Shaping a nanobody against CinA

How can a nanobody cover exposed hydrophobic side chains while also satisfying the charged and polar groups around them? That is the problem posed by this site on competence/damage-inducible protein CinA from Chitinivibrio alkaliphilus, where helices lie beside a strand and a loop. The structures and binding outcomes described here all come from computer prediction, with none measured in a laboratory.

Target sequence: MHEDRDRLIAVCDCHGESIGVAESCTGGLLGELLTEKAGASAWFRGGVIAYDNDVKEQLLSVPSHILARHGAVSRETAMFMASGVQRLLSVRCSMAVSGVAGPGGAVAGKPVGTVCIAAATMNQIVSRSYYFYGNRRRVRLCAAREAFRLLLFLLPSPR

Starting nanobody: QVQLVESGGGLVQAGGSLRLSCAASGFTFRNFYVAWYRQAPGKEREWVAAIIPFGGEIKYADSVKGRFTISRDNAKNTVYLQMNSLKPEDTAVYYCYVLGIGSYWGQGTQVTVSA

A model of the two together, with the target as the first chain:
Amino acid sequence: MHEDRDRLIAVCDCHGESIGVAESCTGGLLGELLTEKAGASAWFRGGVIAYDNDVKEQLLSVPSHILARHGAVSRETAMFMASGVQRLLSVRCSMAVSGVAGPGGAVAGKPVGTVCIAAATMNQIVSRSYYFYGNRRRVRLCAAREAFRLLLFLLPSPR
Amino acid sequence: QVQLVESGGGLVQAGGSLRLSCAASGFTFRNFYVAWYRQAPGKEREWVAAIIPFGGEIKYADSVKGRFTISRDNAKNTVYLQMNSLKPEDTAVYYCYVLGIGSYWGQGTQVTVSA
Repeated sequence: MHEDRDRLIAVCDCHGESIGVAESCTGGLLGELLTEKAGASAWFRGGVIAYDNDVKEQLLSVPSHILARHGAVSRETAMFMASGVQRLLSVRCSMAVSGVAGPGGAVAGKPVGTVCIAAATMNQIVSRSYYFYGNRRRVRLCAAREAFRLLLFLLPSPR
Repeated sequence: QVQLVESGGGLVQAGGSLRLSCAASGFTFRNFYVAWYRQAPGKEREWVAAIIPFGGEIKYADSVKGRFTISRDNAKNTVYLQMNSLKPEDTAVYYCYVLGIGSYWGQGTQVTVSA
């Protein structure tokens, strides 16, 4: 966890990147982890806790047909959330997390532990679907780690 | 500057085929969510097909499954919609769409399917 976060921070410092986050099931955990060390204002602009679908639509411009067709927990919704927070906060990079942390909230085809994560840069956007074992806290922590790893995948190494 | 240019629309008889193209400049299709939408007169714009970046998974609206094929040519930075077994209800303006930092739309190309 902290290694992936600290590596992401180092890349942002090295390359002048800015980060915004869009969080559903993580409920603010990405923001907490990214601001845990002093100096975050140099690269972290903020985020949106888009827990309700209306917030995804109104603040992050996730289209209603995307939510209706693919659900709130989908790679498509995560990508629209990531793009939405990039535009809203004028950041170069973003991460978005939407999932079922449990113990309830499963829907057909998306059991507890299902999490979709997107990461975006100026040049590309990607998303993946993950399944995490464990309780609500474990799922949220794993989602945060994989969000950091996914964005790191898109960025050049620090040098 | 991002630009999307559609082509390949036209008039075709029911049962026929058309291939739509969307050429892009100012970005690379491979790196983004890319979709085709359509809008029939008096109706809302409707999602038709999409390519998910990373892994390239393709999804279709139920109304076009088995008849339409979305594809991407990375060397030409172009997205296609192959439309087979066309029906009069497929008549619409077809739009290329990209999700980048916000939404980007082409100007549209008219497809008209006569009975």

Residues are numbered sequentially along each chain, without an antibody numbering scheme. Each variant is made from and compared with the template, meaning the best design so far.

What does F to E at position 32, in CDR1, do?

Result: Predicted binding is greatly reduced. F32 rests against target N123, Q124 and I125, whereas the variant cannot be placed reliably. Glutamate probably substitutes poorly for that broad aromatic surface. The starting design remains the template.

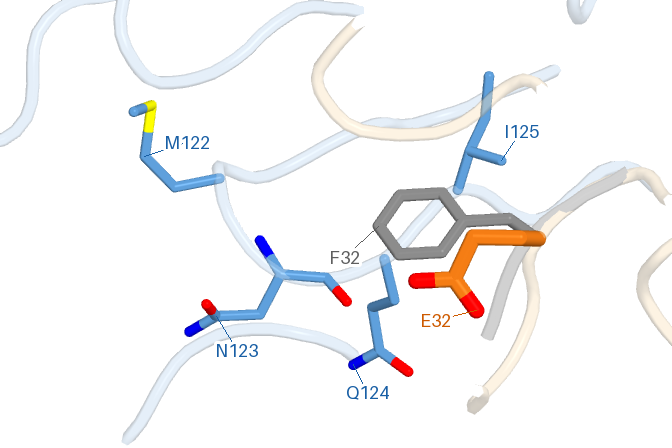
F to E at position 32, overlaid on the earlier pose near target N123, Q124 and I125, with the old side chain gray, the new one orange and target residues blue. The close-ups each come from a single predicted structure, whose polar contacts are dashed; only those that persist from model to model count as bonds in the text.

What about N to L at position 31 in CDR1, with F to I at position 54 in CDR2?

Result: Predicted binding is essentially unchanged, and the template stays. L31 loses asparagine's hydrogen bond to the target N123 backbone but keeps the Q124 contact and the backbone pairing with I125. I54 touches target V126 but no longer F153. Neither lost contact appears essential.

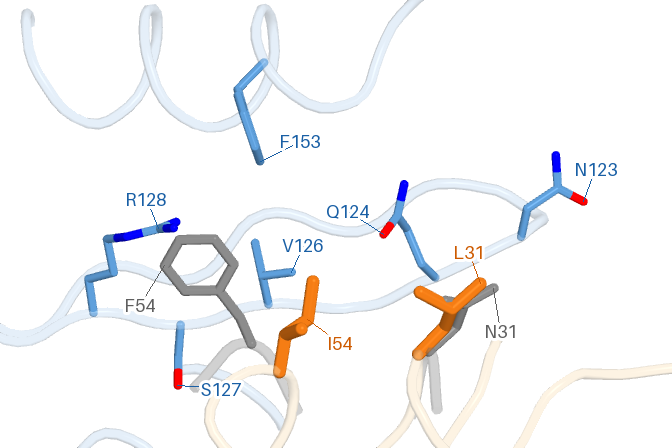
N to L at position 31 and F to I at position 54, near target N123, Q124, V126 and F153.

How does I to V at position 101, in CDR3, fare?

Result: It is predicted to boost binding, and this variant becomes the template. Valine, one carbon smaller, keeps contact with target Q86 and M122 and gives up R87. It may fit more comfortably, though the contacts alone do not explain the gain.

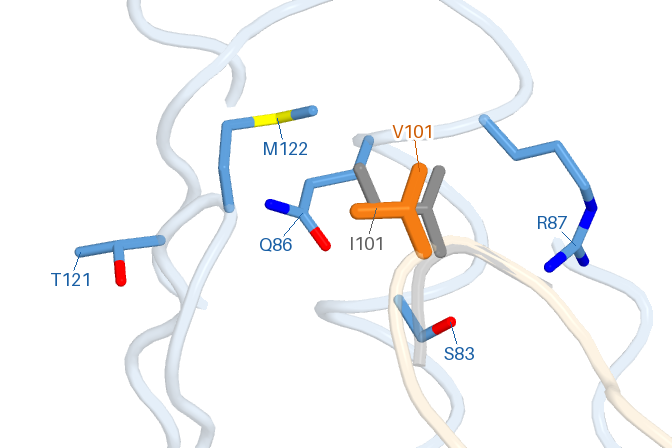
I to V at position 101, near target Q86, R87 and M122.

What follows from P to G at position 53 in CDR2, with G to A at position 100 in CDR3?

Result: The pair is computed to be neutral and is not kept. G53 loses proline's contacts with target M79 and I125, while A100 retains the backbone hydrogen bond to target S83. Binder N31 also loses its bond to the target N123 backbone. Opposing effects could be cancelling.

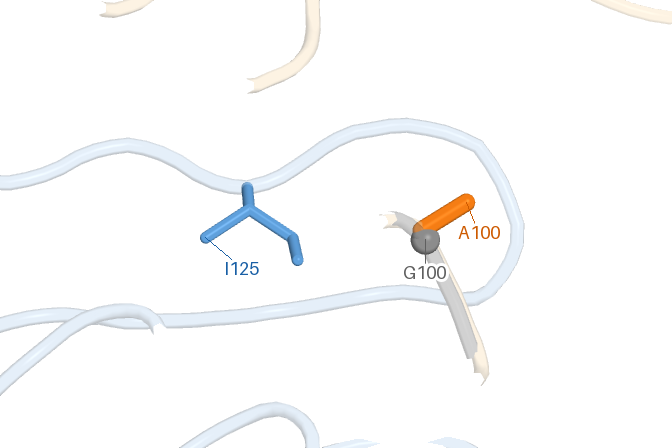
G to A at position 100, with target I125 shown.

What happens with S to Q at position 103, in CDR3?

Result: Predicted binding stays about level, so serine remains. It has no lasting target contact, whereas the longer glutamine hydrogen bonds to the backbone of target S61. That bond may only repay the cost of displacing water and fixing a flexible side chain.

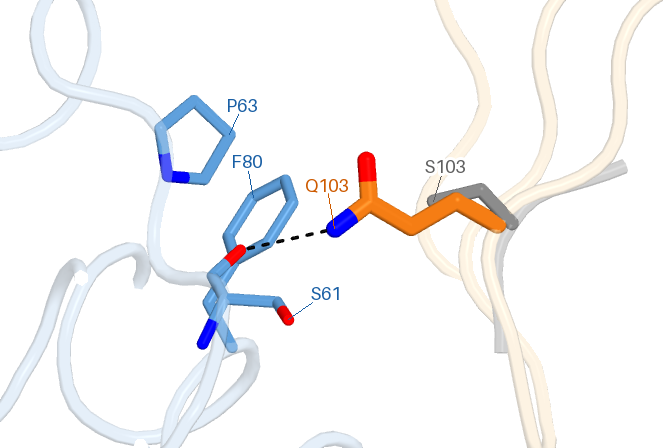
S to Q at position 103, near target S61, P63 and F80.

What about I to K at position 52 in CDR2, with V to M at position 101?

Result: The variant is far less likely to bind, by the model, and is dropped. In the template, I52 lies against target E76 and M79, and V101 against Q86 and M122. No dependable arrangement emerges for the variant. Burying lysine's charge, accommodating the longer methionine, or both could be responsible.

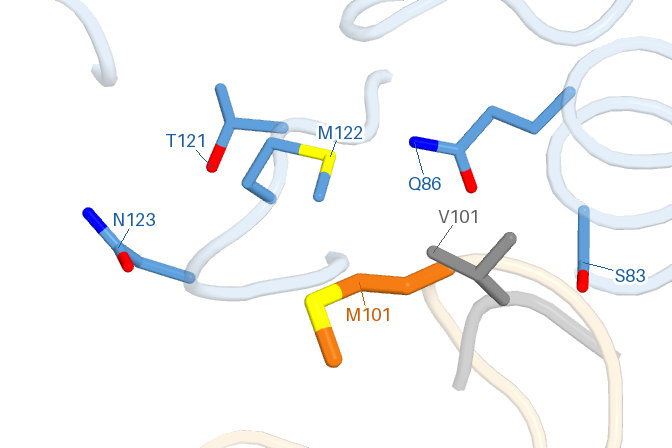
V to M at position 101, near target S83, Q86 and M122.

What does Y to H at position 33, in CDR1, do?

Result: It is expected to hurt binding severely, so tyrosine stays. Y33 covers target M79 and F80, and with histidine the nanobody's placement becomes uncertain. A smaller, more polar ring probably suits this hydrophobic patch poorly.

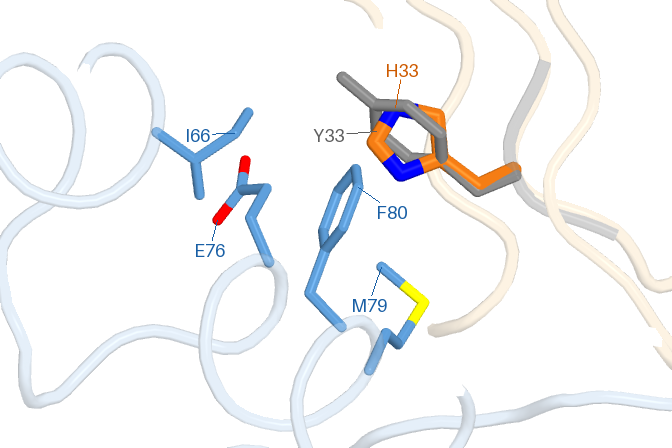
Y to H at position 33, overlaid on the earlier pose near target M79 and F80.

How do L to F at position 99 and G to P at position 102, both in CDR3, fare?

Result: Together they are computed to be highly unfavorable and are discarded. Template L99 nestles against target M79, F80 and S83, and the G102 backbone hydrogen bonds to S83. The variant has no trustworthy bound structure. Phenylalanine may crowd the patch, or proline, rigid and lacking a backbone NH, may disrupt the loop.

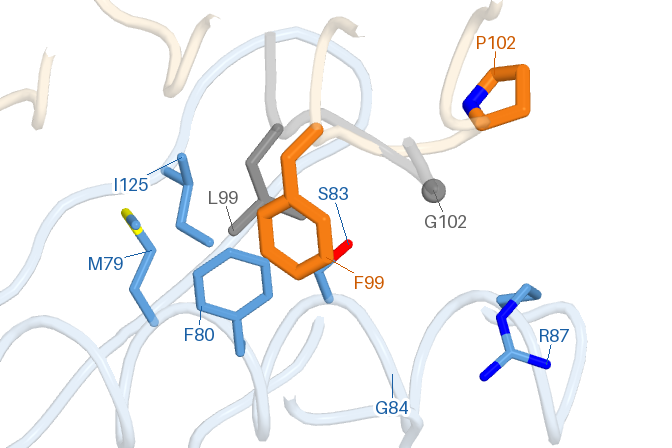
L to F at position 99 and G to P at position 102, near target M79, F80, S83 and R87.

What happens with I to H at position 52?

Result: It is predicted to diminish binding sharply, and isoleucine stays. Histidine still touches target E76 and adds a hydrogen bond to it, but loses M79. Binder K59 also no longer sits near the like charge of target R75. Hydrophobic contact with M79 seems worth more than both apparent benefits.

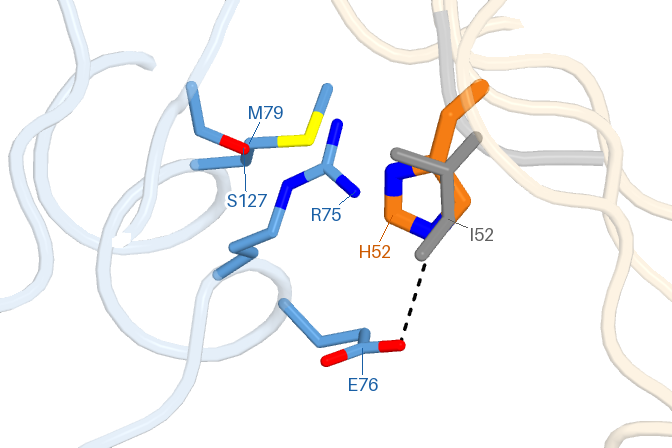
I to H at position 52, near target R75, E76 and M79.

What follows from Y to V at position 33, with S to E at position 103?

Result: Predicted binding is much reduced, and neither mutation is kept. The model cannot settle on a placement. Valine is probably too short to replace tyrosine over target M79 and F80, although a new charge at position 103, previously out of contact, may contribute.

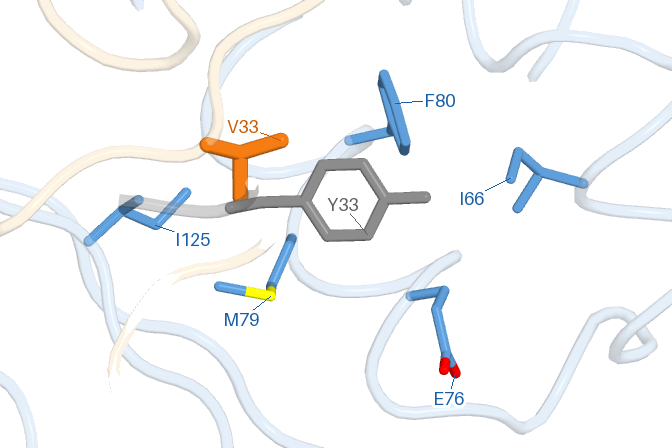
Y to V at position 33, near target M79 and F80.

What about T to L at position 28 in CDR1, with G to A at position 100?

Result: Predicted binding is improved, and both mutations enter the template. Neither residue at position 28 makes persistent target contact, and A100 keeps the backbone bond to target S83, so the contacts offer no explanation. Alanine might steady the loop, but neither mutation is tested alone.

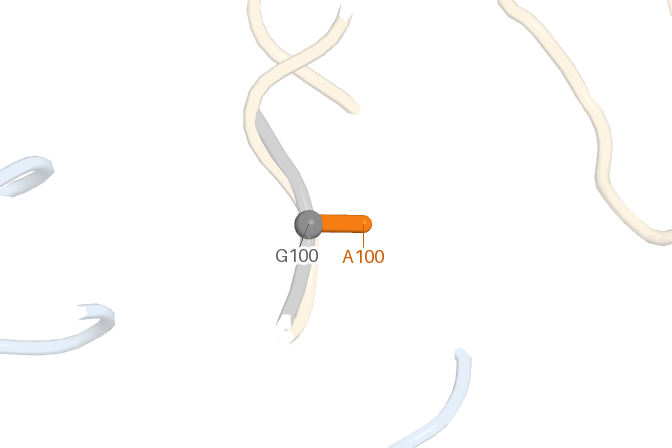
G to A at position 100, with no target residue near enough to be drawn.

What does G to D at position 55, in CDR2, do?

Result: It is computed to be favorable and joins the template. Glycine makes no regular target contact, whereas aspartate forms a salt bridge with target R75. That arginine already pairs with binder E57 and lies near binder K59, so another negative charge plausibly balances the cluster.

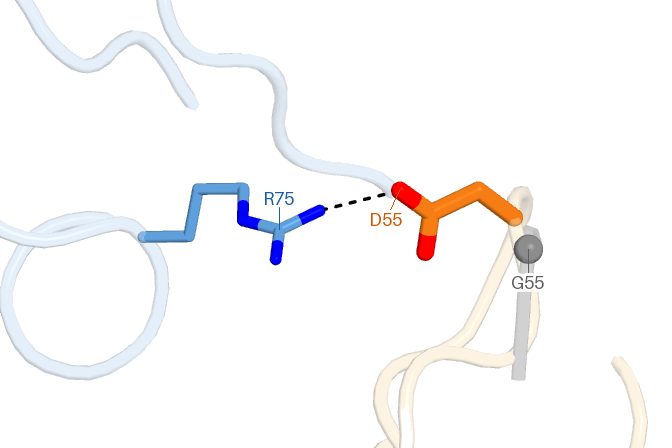
G to D at position 55, with target R75.

How does G to W at position 102 fare?

Result: Predicted binding is about the same, so glycine stays. Tryptophan leans against target R87 but loses glycine's backbone bond to S83, while the binder's V101 backbone gains hydrogen bonds to both target residues. The loop appears to exchange contacts of similar worth.

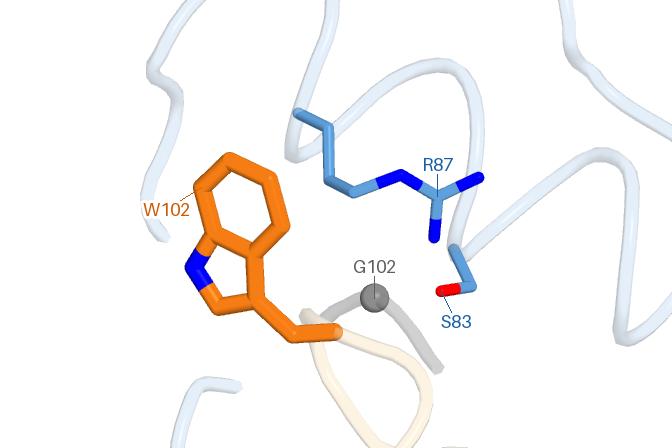
G to W at position 102, near target S83 and R87.

What happens with F to Y at position 54?

Result: It is expected neither to help nor to hurt, and is not adopted. In the current template, F54 touches target V126, R128 and F153. Tyrosine keeps V126 and F153, and its hydroxyl gains no hydrogen bond to the target.

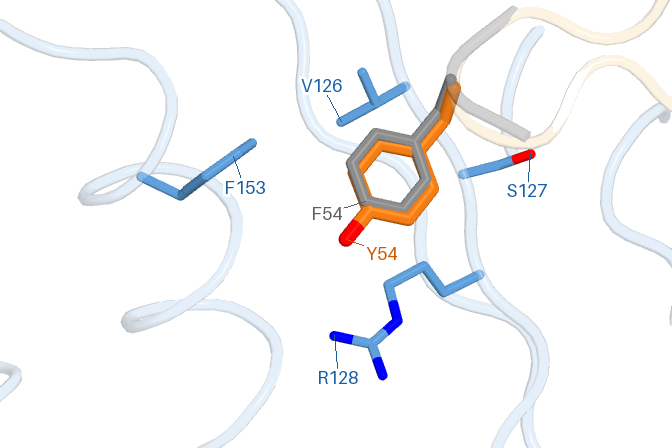
F to Y at position 54, near target V126, R128 and F153.

What does Y to S at position 97, in CDR3, do?

Result: The variant is about as likely to bind, by the model, and the template stands. Small serine loses tyrosine's contact with target F80. That contact may be dispensable because binder Y33 and L99 also cover F80.

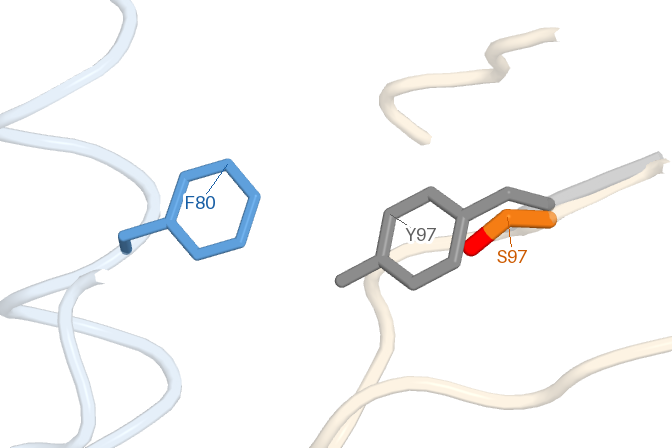
Y to S at position 97, with target F80.

What about F to I at position 54 on its own?

Result: Predicted binding is effectively unchanged, and phenylalanine stays. Isoleucine retains target V126 while losing R128 and F153, which suggests that an aromatic ring is optional here.

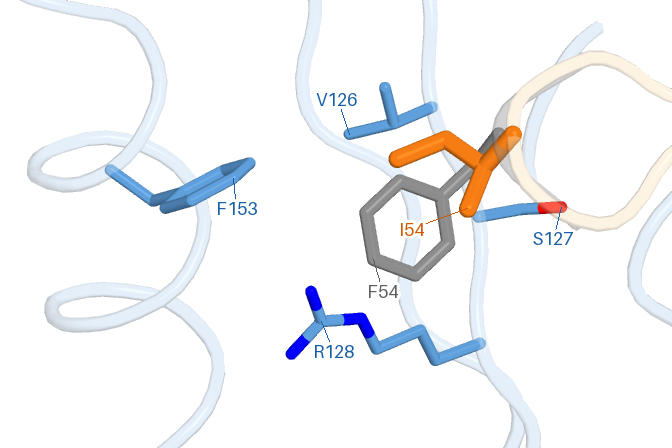
F to I at position 54, near target V126, R128 and F153.

How does V to A at position 101 fare?

Result: It is computed to be neutral, so valine remains. Alanine still reaches target Q86 and M122, so a small side chain seems sufficient.

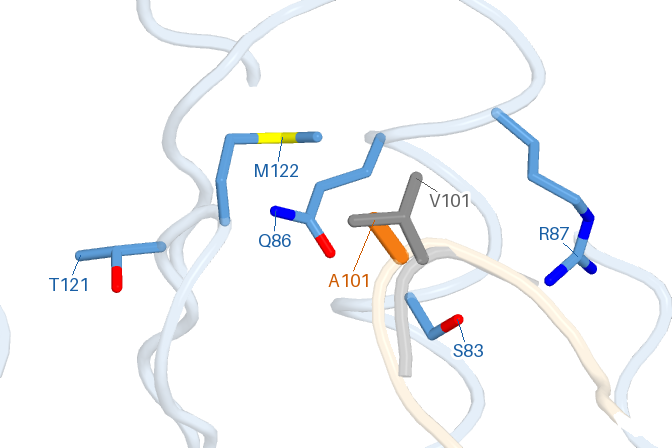
V to A at position 101, near target Q86 and M122.

The best design overall carries T to L at position 28, G to D at position 55, G to A at position 100 and I to V at position 101. Its predicted binding is greatly improved over the start, and its interface is modelled with confidence.

Final nanobody: QVQLVESGGGLVQAGGSLRLSCAASGFLFRNFYVAWYRQAPGKEREWVAAIIPFDGEIKYADSVKGRFTISRDNAKNTVYLQMNSLKPEDTAVYYCYVLAVGSYWGQGTQVTVSA

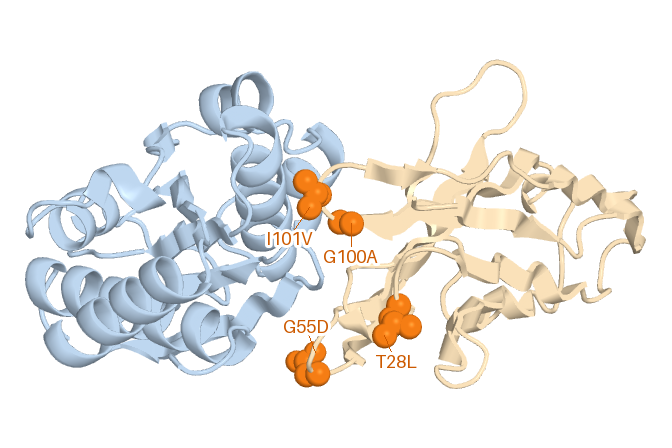
The whole final complex, with the target pale blue, the binder pale orange and side chains that differ from the start as orange spheres.

The predictions favor a binder that covers target M79 and F80 with well-fitted hydrophobic groups: tyrosine at position 33, isoleucine at 52 and probably leucine at 99, which is changed only in a pair. They also favor phenylalanine at 32 against target N123 to I125, aspartate at 55 facing target R75, and a small residue, valine or alanine, at 101. Binder L28 and A100 are supported only together. Framework Y37 and W47 meet the target helix around H65 to H70, and binder E57 and K59 form salt bridges, but their importance is untested.

Binder positions 54, 97, 102 and 103 each tolerate at least one substitution with little predicted effect. What the predictions argue against is replacing the hydrophobic surfaces at 32, 33 and 52 with charged or more polar side chains, even when the exchange offers a new hydrogen bond.